# Editing an antibody against a chorismate mutase domain protein

The target is a chorismate mutase domain-containing protein from *Holdemania*, and the sequence shown may be one domain of it.

Target: MQDSLQQAREMINEIDAQMAELFEKRMSAVRQVLAYKRKHQLPILDASREQIVIEKGCALIQDPELKPYYEELLIKQMELSRRYQQVLLETK

Starting antibody, heavy chain (HC) and light chain (LC) variable domains: VH: QVQLQQSGPELVKPGASVKISCKASGYDFESYFMSWVKQRPGEGPEWIGRIYIGSGIISSTGKFKDKATLTADKSSNTAYIHLSSLTSEDSAVYFCARIISAPFDVYWGQGTTLTVSS VL: DIQMTQSPASLSASVGEAVTITCRLSENVGRVLAWYQQKQGKSPQLLVYRASTLAEGVPSRFSGSGSGTQFSLKINSLQPEDFGTYYCQHYVNAPWTFGGGTKLEIK

Every effect on binding described here, like every structure, comes from a structure prediction model and not from a laboratory test. Residues are numbered sequentially along each chain, not by an antibody scheme.

## 1. HC R50G + Y52W + S55N

The working design is, for now, the starting antibody. All three edits fall in CDR-H2. HC Arg50 forms a salt bridge with the target's Glu71, HC Tyr52 packs against the target's Ile75, and HC Ser55 lightly touches the target's Leu45 and Arg82. The edits remove the arginine's side chain, enlarge the aromatic ring and swap serine for a longer polar residue.

Together, the three edits likely disfavor complex formation, so the working design stays as it was. The model gives no reliable placement for the new residues. Glycine cannot replace arginine's positive charge opposite Glu71, which may be part of the problem, but the trial cannot divide the blame.

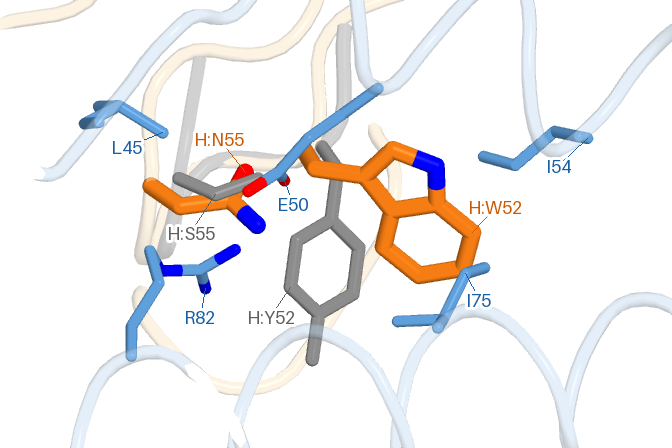
Close-up of HC Y52W and S55N laid onto the earlier design's pose, with the old side chains in gray, the new ones in orange and the target's Leu45, Glu50, Ile54, Ile75 and Arg82 in blue. The close-ups each come from a single predicted structure, whose polar contacts are dashed; only those that persist from model to model count as bonds in the text.

## 2. HC S55N + HC I58L + LC G30D

HC S55N returns, now with two new partners. HC Ile58, also in CDR-H2, makes slight contact with the target's Gln51. LC Gly30, in CDR-L1, sits lightly against the target's Pro64 and Glu65. The edits bring in a longer polar residue, a reshaped hydrophobic one and a negative charge.

Predicted affinity after this trio stands below that of the working design, which is kept. None of the new residues gets a trustworthy position. One plausible contributor is LC Asp30, whose negative charge would lie near the target's Glu65, also negative.

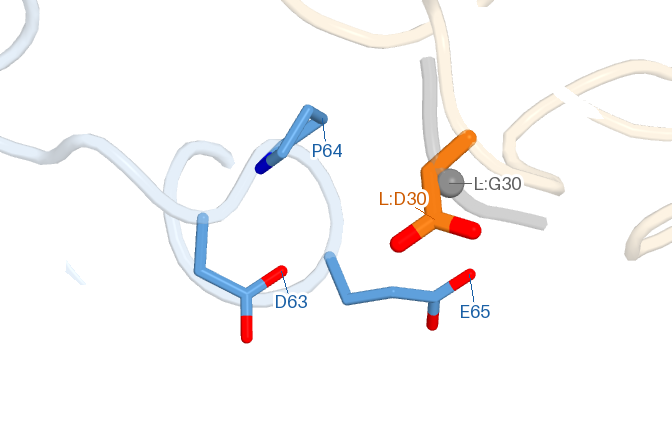
Close-up of LC G30D with the target's Asp63, Pro64 and Glu65.

## 3. HC Y52M + HC A102F + LC V32I

Here HC Tyr52, packed on the target's Ile75, becomes a flexible methionine. HC Ala102, in CDR-H3, packs on the target's Pro68 and Tyr69 and becomes a much larger phenylalanine. LC Val32, in CDR-L1, packs on the target's Glu65 and gains one carbon as isoleucine.

After these edits, the binder is predicted to show a loss in affinity relative to the working design, which carries on unchanged. The new contacts cannot be read with confidence. Phenylalanine may be too bulky where alanine sat, though any of the three edits could be responsible.

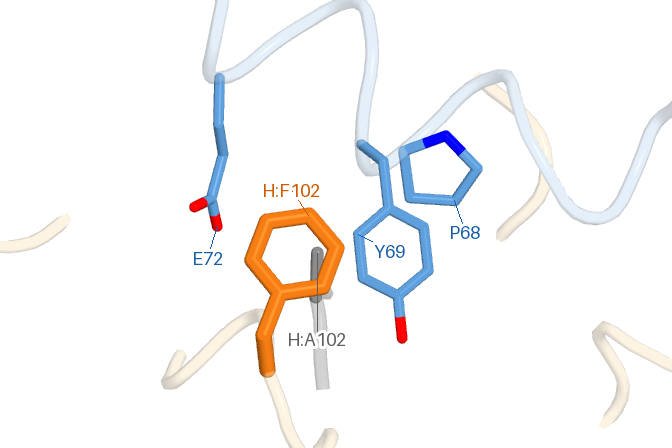
Close-up of HC A102F laid onto the earlier design's pose, with the target's Pro68, Tyr69 and Glu72.

## 4. HC I58T

This single edit puts a smaller, more polar threonine in place of HC Ile58, the CDR-H2 residue that grazes the target's Gln51.

HC I58T likely leaves complex formation unaffected, and it is not carried forward. HC Thr58 keeps no steady contact with the target, while the neighboring HC Ile57 now packs on the target's Leu45. The original touch was slight, so losing it probably costs little.

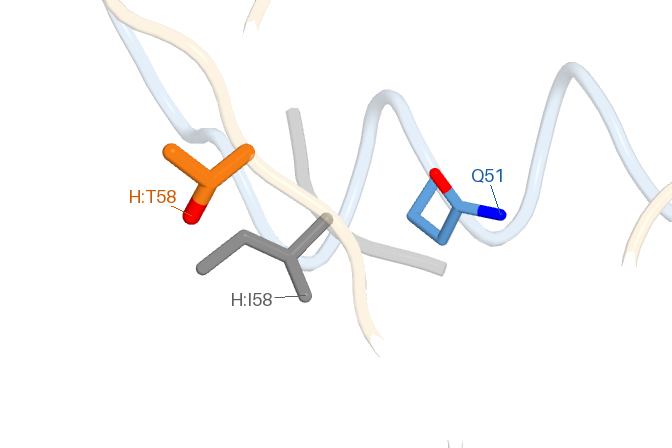
Close-up of HC I58T with the target's Gln51.

## 5. HC S101D

HC Ser101 lies in CDR-H3, in light contact with the target's Pro68 and Glu71. The edit replaces its small, neutral side chain with a negatively charged one.

Predicted affinity after HC S101D stands below that of the working design, so serine stays. The aspartate's position is not modelled with confidence. Like charges offer a simple explanation: an added negative charge is probably unwelcome beside Glu71.

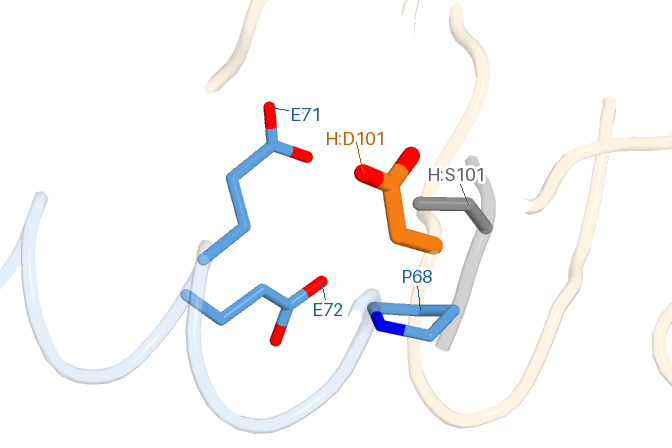
Close-up of HC S101D with the target's Pro68, Glu71 and Glu72.

## 6. HC R50G + P103Q

HC R50G is tried again, this time without the other CDR-H2 edits. It would remove the salt bridge to the target's Glu71. Its partner changes HC Pro103, a CDR-H3 residue lightly touching the target's Tyr69, into a longer, polar glutamine.

With both edits in place, the binder is predicted to show a loss in affinity relative to the working design, which remains in use. Neither new residue settles into a dependable position. Losing the positive charge opposite Glu71 is again a reasonable suspect, although HC P103Q may share the cost.

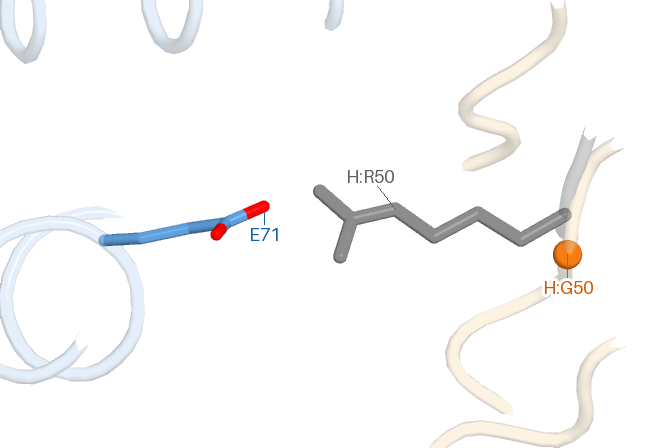
Close-up of HC R50G with the target's Glu71.

## 7. HC Y52D + LC G30S

HC Tyr52, the aromatic residue against the target's Ile75, becomes a short, charged aspartate. LC Gly30, beside the target's Pro64 and Glu65, gains a small polar side chain as serine.

This pair likely disfavors complex formation, and neither edit is kept. The model offers no firm contacts for either residue. A charged group is a poor match for the greasy side chain of Ile75, which may explain much of the loss, but the serine's share is unknown.

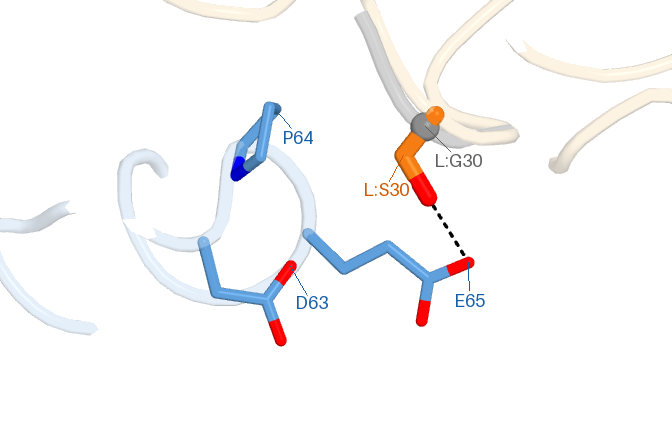
Close-up of LC G30S with the target's Asp63, Pro64 and Glu65.

## 8. HC S55D

HC Ser55 is now changed alone. It lightly touches the target's Leu45 and Arg82, and aspartate would place a negative charge near that arginine.

Predicted affinity after HC S55D stands below that of the working design, and serine is retained. No reliable contact with Arg82 emerges. Opposite charges nearby are evidently not enough in this prediction; the larger side chain may simply fit poorly.

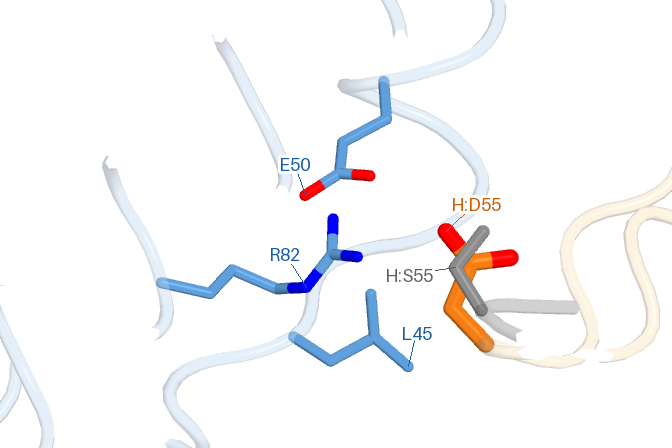
Close-up of HC S55D laid onto the earlier design's pose, with the target's Leu45, Glu50 and Arg82.

## 9. LC V32N

LC Val32 in CDR-L1 packs on the target's Glu65. Asparagine is not much different in size, but it is polar where valine is hydrophobic.

After LC V32N, the binder is predicted to show a loss in affinity relative to the working design, which keeps its valine. The asparagine has no well-defined position. A likely reason is that a polar side chain gives up the hydrophobic packing valine supplied.

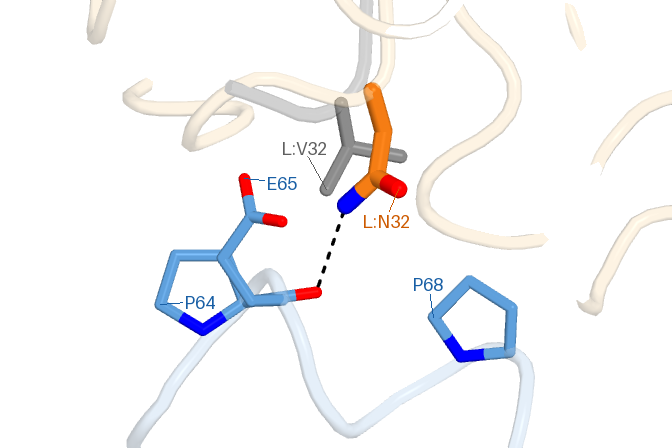
Close-up of LC V32N with the target's Pro64, Glu65 and Pro68.

## 10. HC G54E + LC R50Y

HC Gly54, in CDR-H2, has no steady contact with the target, and the edit gives it a long, negatively charged side chain. LC Arg50, in CDR-L2, forms a salt bridge with the target's Glu65, and the edit exchanges that charge for an aromatic ring with a hydroxyl.

The pair likely favors complex formation, so both edits enter the working design. HC Glu54 now forms a salt bridge with the target's Arg82, while LC Tyr50 holds on to Glu65 through a hydrogen bond and packing. The new charge pair is an attractive explanation, but the edits arrived together and their shares cannot be separated.

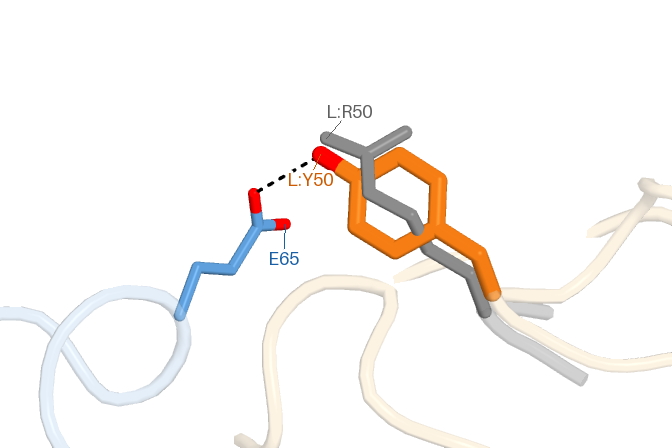
Close-up of LC R50Y with the target's Glu65.

## 11. HC S55T + S59R

Both edits are in CDR-H2 of the updated design. HC Ser55 still lightly touches the target's Leu45 and Arg82, and threonine adds a methyl group. HC Ser59 skims the target's Gln51, and arginine adds length and positive charge.

Predicted affinity after the two edits stands below that of the working design, so both serines stay. Neither replacement is placed with confidence. Extra bulk on this stretch of the loop may be the common difficulty, though the trial does not show which edit matters more.

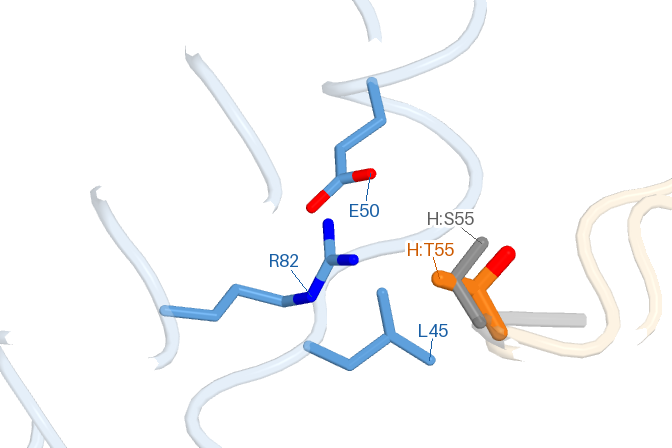
Close-up of HC S55T with the target's Leu45, Glu50 and Arg82.

## 12. HC Y52P

HC Tyr52, still packed on the target's Ile75, is changed alone to proline, which is smaller, rigid and not aromatic.

After HC Y52P, the binder is predicted to show a large loss in affinity relative to the working design, and tyrosine remains. The model finds no convincing position for the proline. It lacks the broad ring that covers Ile75, and its rigidity may also disturb the loop.

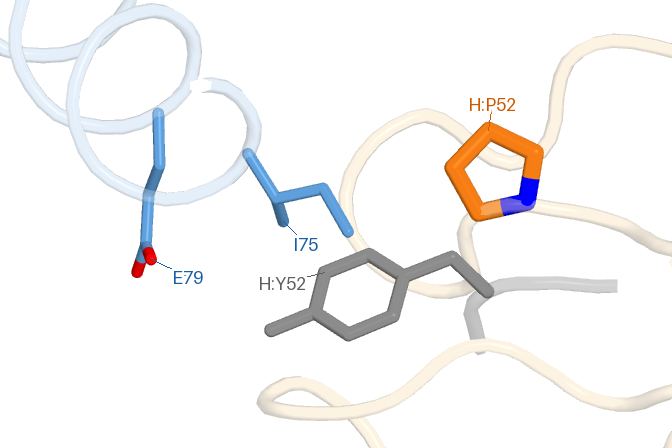
Close-up of HC Y52P with the target's Ile75 and Glu79.

## 13. HC A102S

HC Ala102 in CDR-H3 packs on the target's Pro68, Tyr69 and Glu72 in the current design. Serine is nearly the same size but adds a hydroxyl.

HC A102S likely disfavors complex formation, so alanine is kept. The serine's contacts are not resolved. For so small a change, the likeliest cause is the polar group itself, set among partners that include Pro68 and Tyr69.

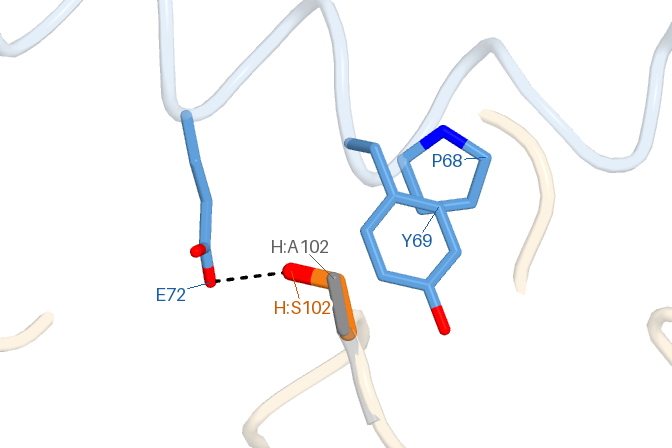
Close-up of HC A102S with the target's Pro68, Tyr69 and Glu72.

## 14. HC S55K + S59D

The same two CDR-H2 serines change again, with different charges. HC Ser55, near the target's Leu45 and Arg82, becomes a long, positive lysine. HC Ser59, near the target's Gln51, becomes a negative aspartate.

Predicted affinity after this pair stands far below that of the working design, which is unchanged. Neither new side chain is placed reliably. Lysine would bring a positive charge close to Arg82, also positive, and that repulsion may contribute alongside any effect of HC S59D.

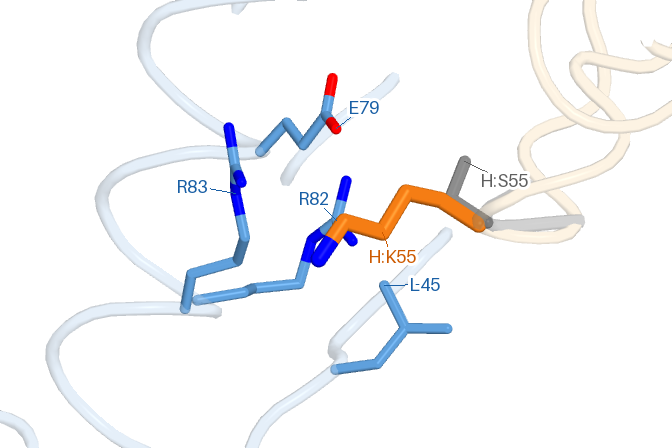
Close-up of HC S55K laid onto the earlier design's pose, with the target's Leu45, Glu79, Arg82 and Arg83.

## 15. HC S55A + LC V32L + LC Y50R

HC Ser55, with its light touch on the target's Leu45 and Arg82, is trimmed to alanine. LC Val32, packed on the target's Glu65, becomes a larger leucine. LC Tyr50, which hydrogen-bonds to and packs on Glu65, goes back to the starting arginine.

After these edits, the binder is predicted to show parity in affinity with the working design, and none is adopted. HC Ala55 makes only light contacts, with the target's Leu45, Ala47, Glu50 and Arg82. LC Leu32 packs on Glu65 and Pro68, and LC Arg50 regains its salt bridge with Glu65, while LC Arg31 loses its packing there. Gains and losses may cancel, so parity does not prove each edit neutral.

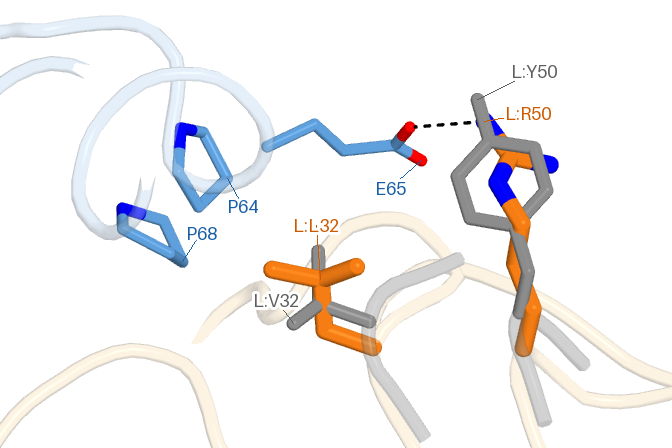
Close-up of LC V32L and Y50R with the target's Pro64, Glu65 and Pro68.

## 16. LC W96Y

LC Trp96, in CDR-L3, makes no steady contact with the target. Tyrosine is a smaller aromatic residue that carries a hydroxyl.

LC W96Y likely favors complex formation, and it joins HC G54E and LC R50Y in the working design. LC Tyr96 gains only a faint touch on the target's Glu71. That is too little to explain the improvement, and the contacts suggest no other reason.

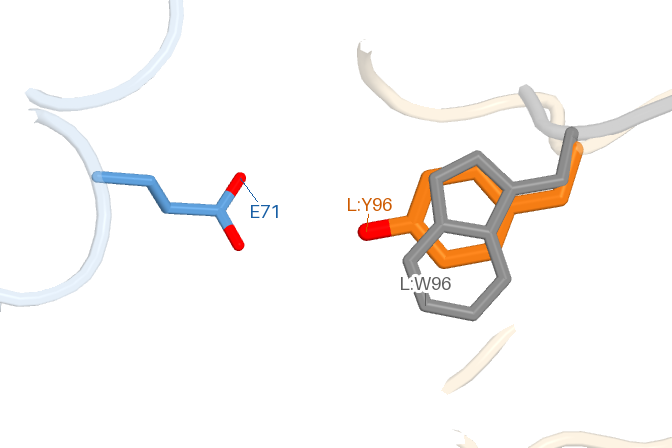
Close-up of LC W96Y with the target's Glu71.

## 17. LC G30H

LC Gly30, lightly against the target's Pro64 and Glu65, is changed alone to histidine, which is far bulkier.

Predicted affinity after LC G30H stands far below that of the working design, so glycine stays. Yet the histidine does make contacts: a hydrogen bond to the target's Asp63 and packing on Pro64 and Glu65. Meanwhile, the neighboring LC Arg31 loses its backbone hydrogen bond to Glu65. The bulk may push the loop out of a better arrangement, and new contacts need not repay that cost.

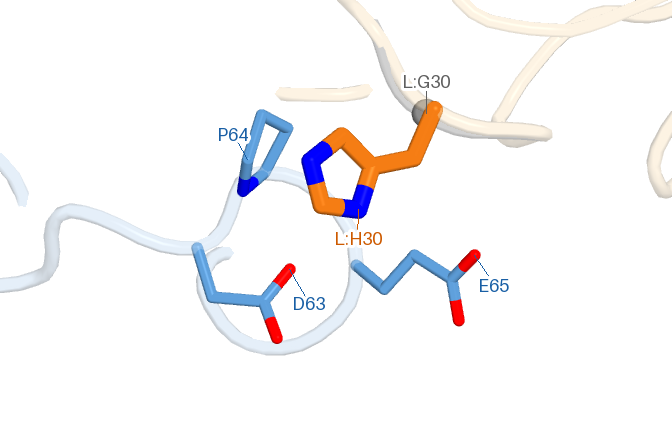
Close-up of LC G30H with the target's Asp63, Pro64 and Glu65.

## 18. HC S31H + S55A + I100K

HC Ser31, in CDR-H1, has no steady contact with the target and becomes a larger histidine. HC Ser55, now packed on the target's Leu45, becomes alanine. HC Ile100, in CDR-H3, brushes the target's Glu72 and becomes a positively charged lysine.

With these edits, the binder is predicted to show a gain in affinity over the working design, and all three are carried forward. The visible contacts are light: HC His31 touches the target's Glu79, HC Ala55 touches Leu45, Ala47, Glu50 and Arg82, and HC Lys100 still only brushes Glu72. Lysine's charge suits nearby glutamate, which may help, but the gain belongs to the trio.

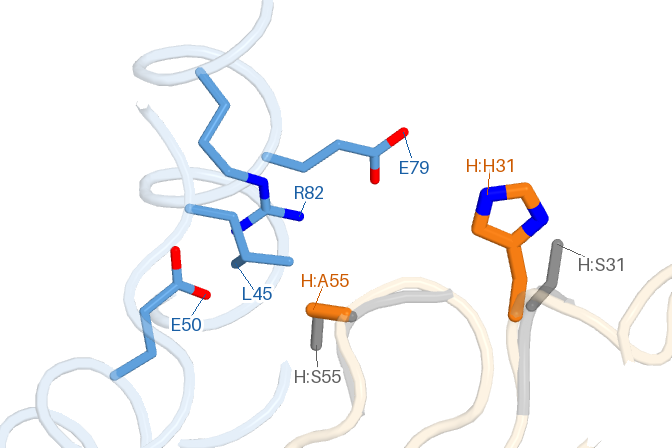
Close-up of HC S31H and S55A with the target's Leu45, Glu50, Glu79 and Arg82.

## The best design

The best design is this last one. It carries HC S31H, G54E, S55A and I100K with LC R50Y and W96Y, and its predicted affinity is far above that of the starting antibody.

Final design: VH: QVQLQQSGPELVKPGASVKISCKASGYDFEHYFMSWVKQRPGEGPEWIGRIYIEAGIISSTGKFKDKATLTADKSSNTAYIHLSSLTSEDSAVYFCARIKSAPFDVYWGQGTTLTVSS VL: DIQMTQSPASLSASVGEAVTITCRLSENVGRVLAWYQQKQGKSPQLLVYYASTLAEGVPSRFSGSGSGTQFSLKINSLQPEDFGTYYCQHYVNAPYTFGGGTKLEIK

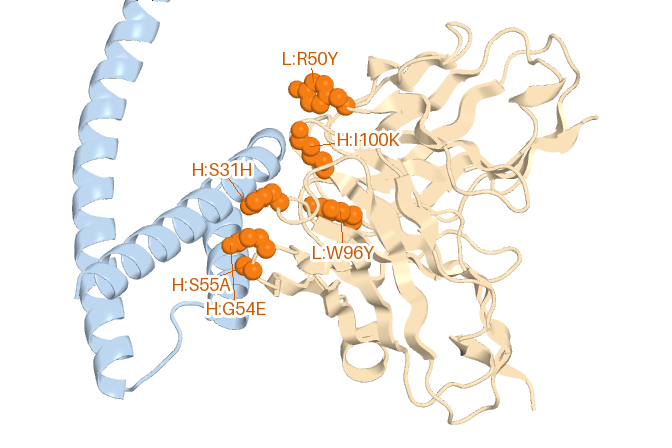
The whole final complex, with the target in pale blue, the binder in pale orange and the side chains that differ from the start shown as orange spheres.

## What this target wants from a binder

The predictions favor matching charges to the target's helices. HC Arg50 answers Glu71, and both trials that removed it fared worse, though never as a lone edit. HC Glu54 answers Arg82. At LC position 50, facing Glu65, both tyrosine and arginine appear workable. Negative charge near Glu71 is best avoided, as HC S101D suggests.

Between those charges, the predictions favor hydrophobic packing. HC Tyr52 should stay aromatic over Ile75: proline alone was strongly unfavorable, and tryptophan, methionine and aspartate appeared only in losing combinations. HC Ile57 covers Glu50, Gln51 and Ile54, and was never edited. HC Ala102 should stay small and nonpolar against Pro68 and Tyr69. LC Val32 should stay hydrophobic; leucine looks tolerable, while isoleucine is unresolved.

Some positions need restraint. At HC 55, serine or alanine is favored over every larger residue tried, although only aspartate was tested alone. LC Gly30 is best left as glycine, with histidine the clearest warning. The benefit of LC Tyr96 is predicted but unexplained, and the individual roles of HC His31 and HC Lys100 remain open.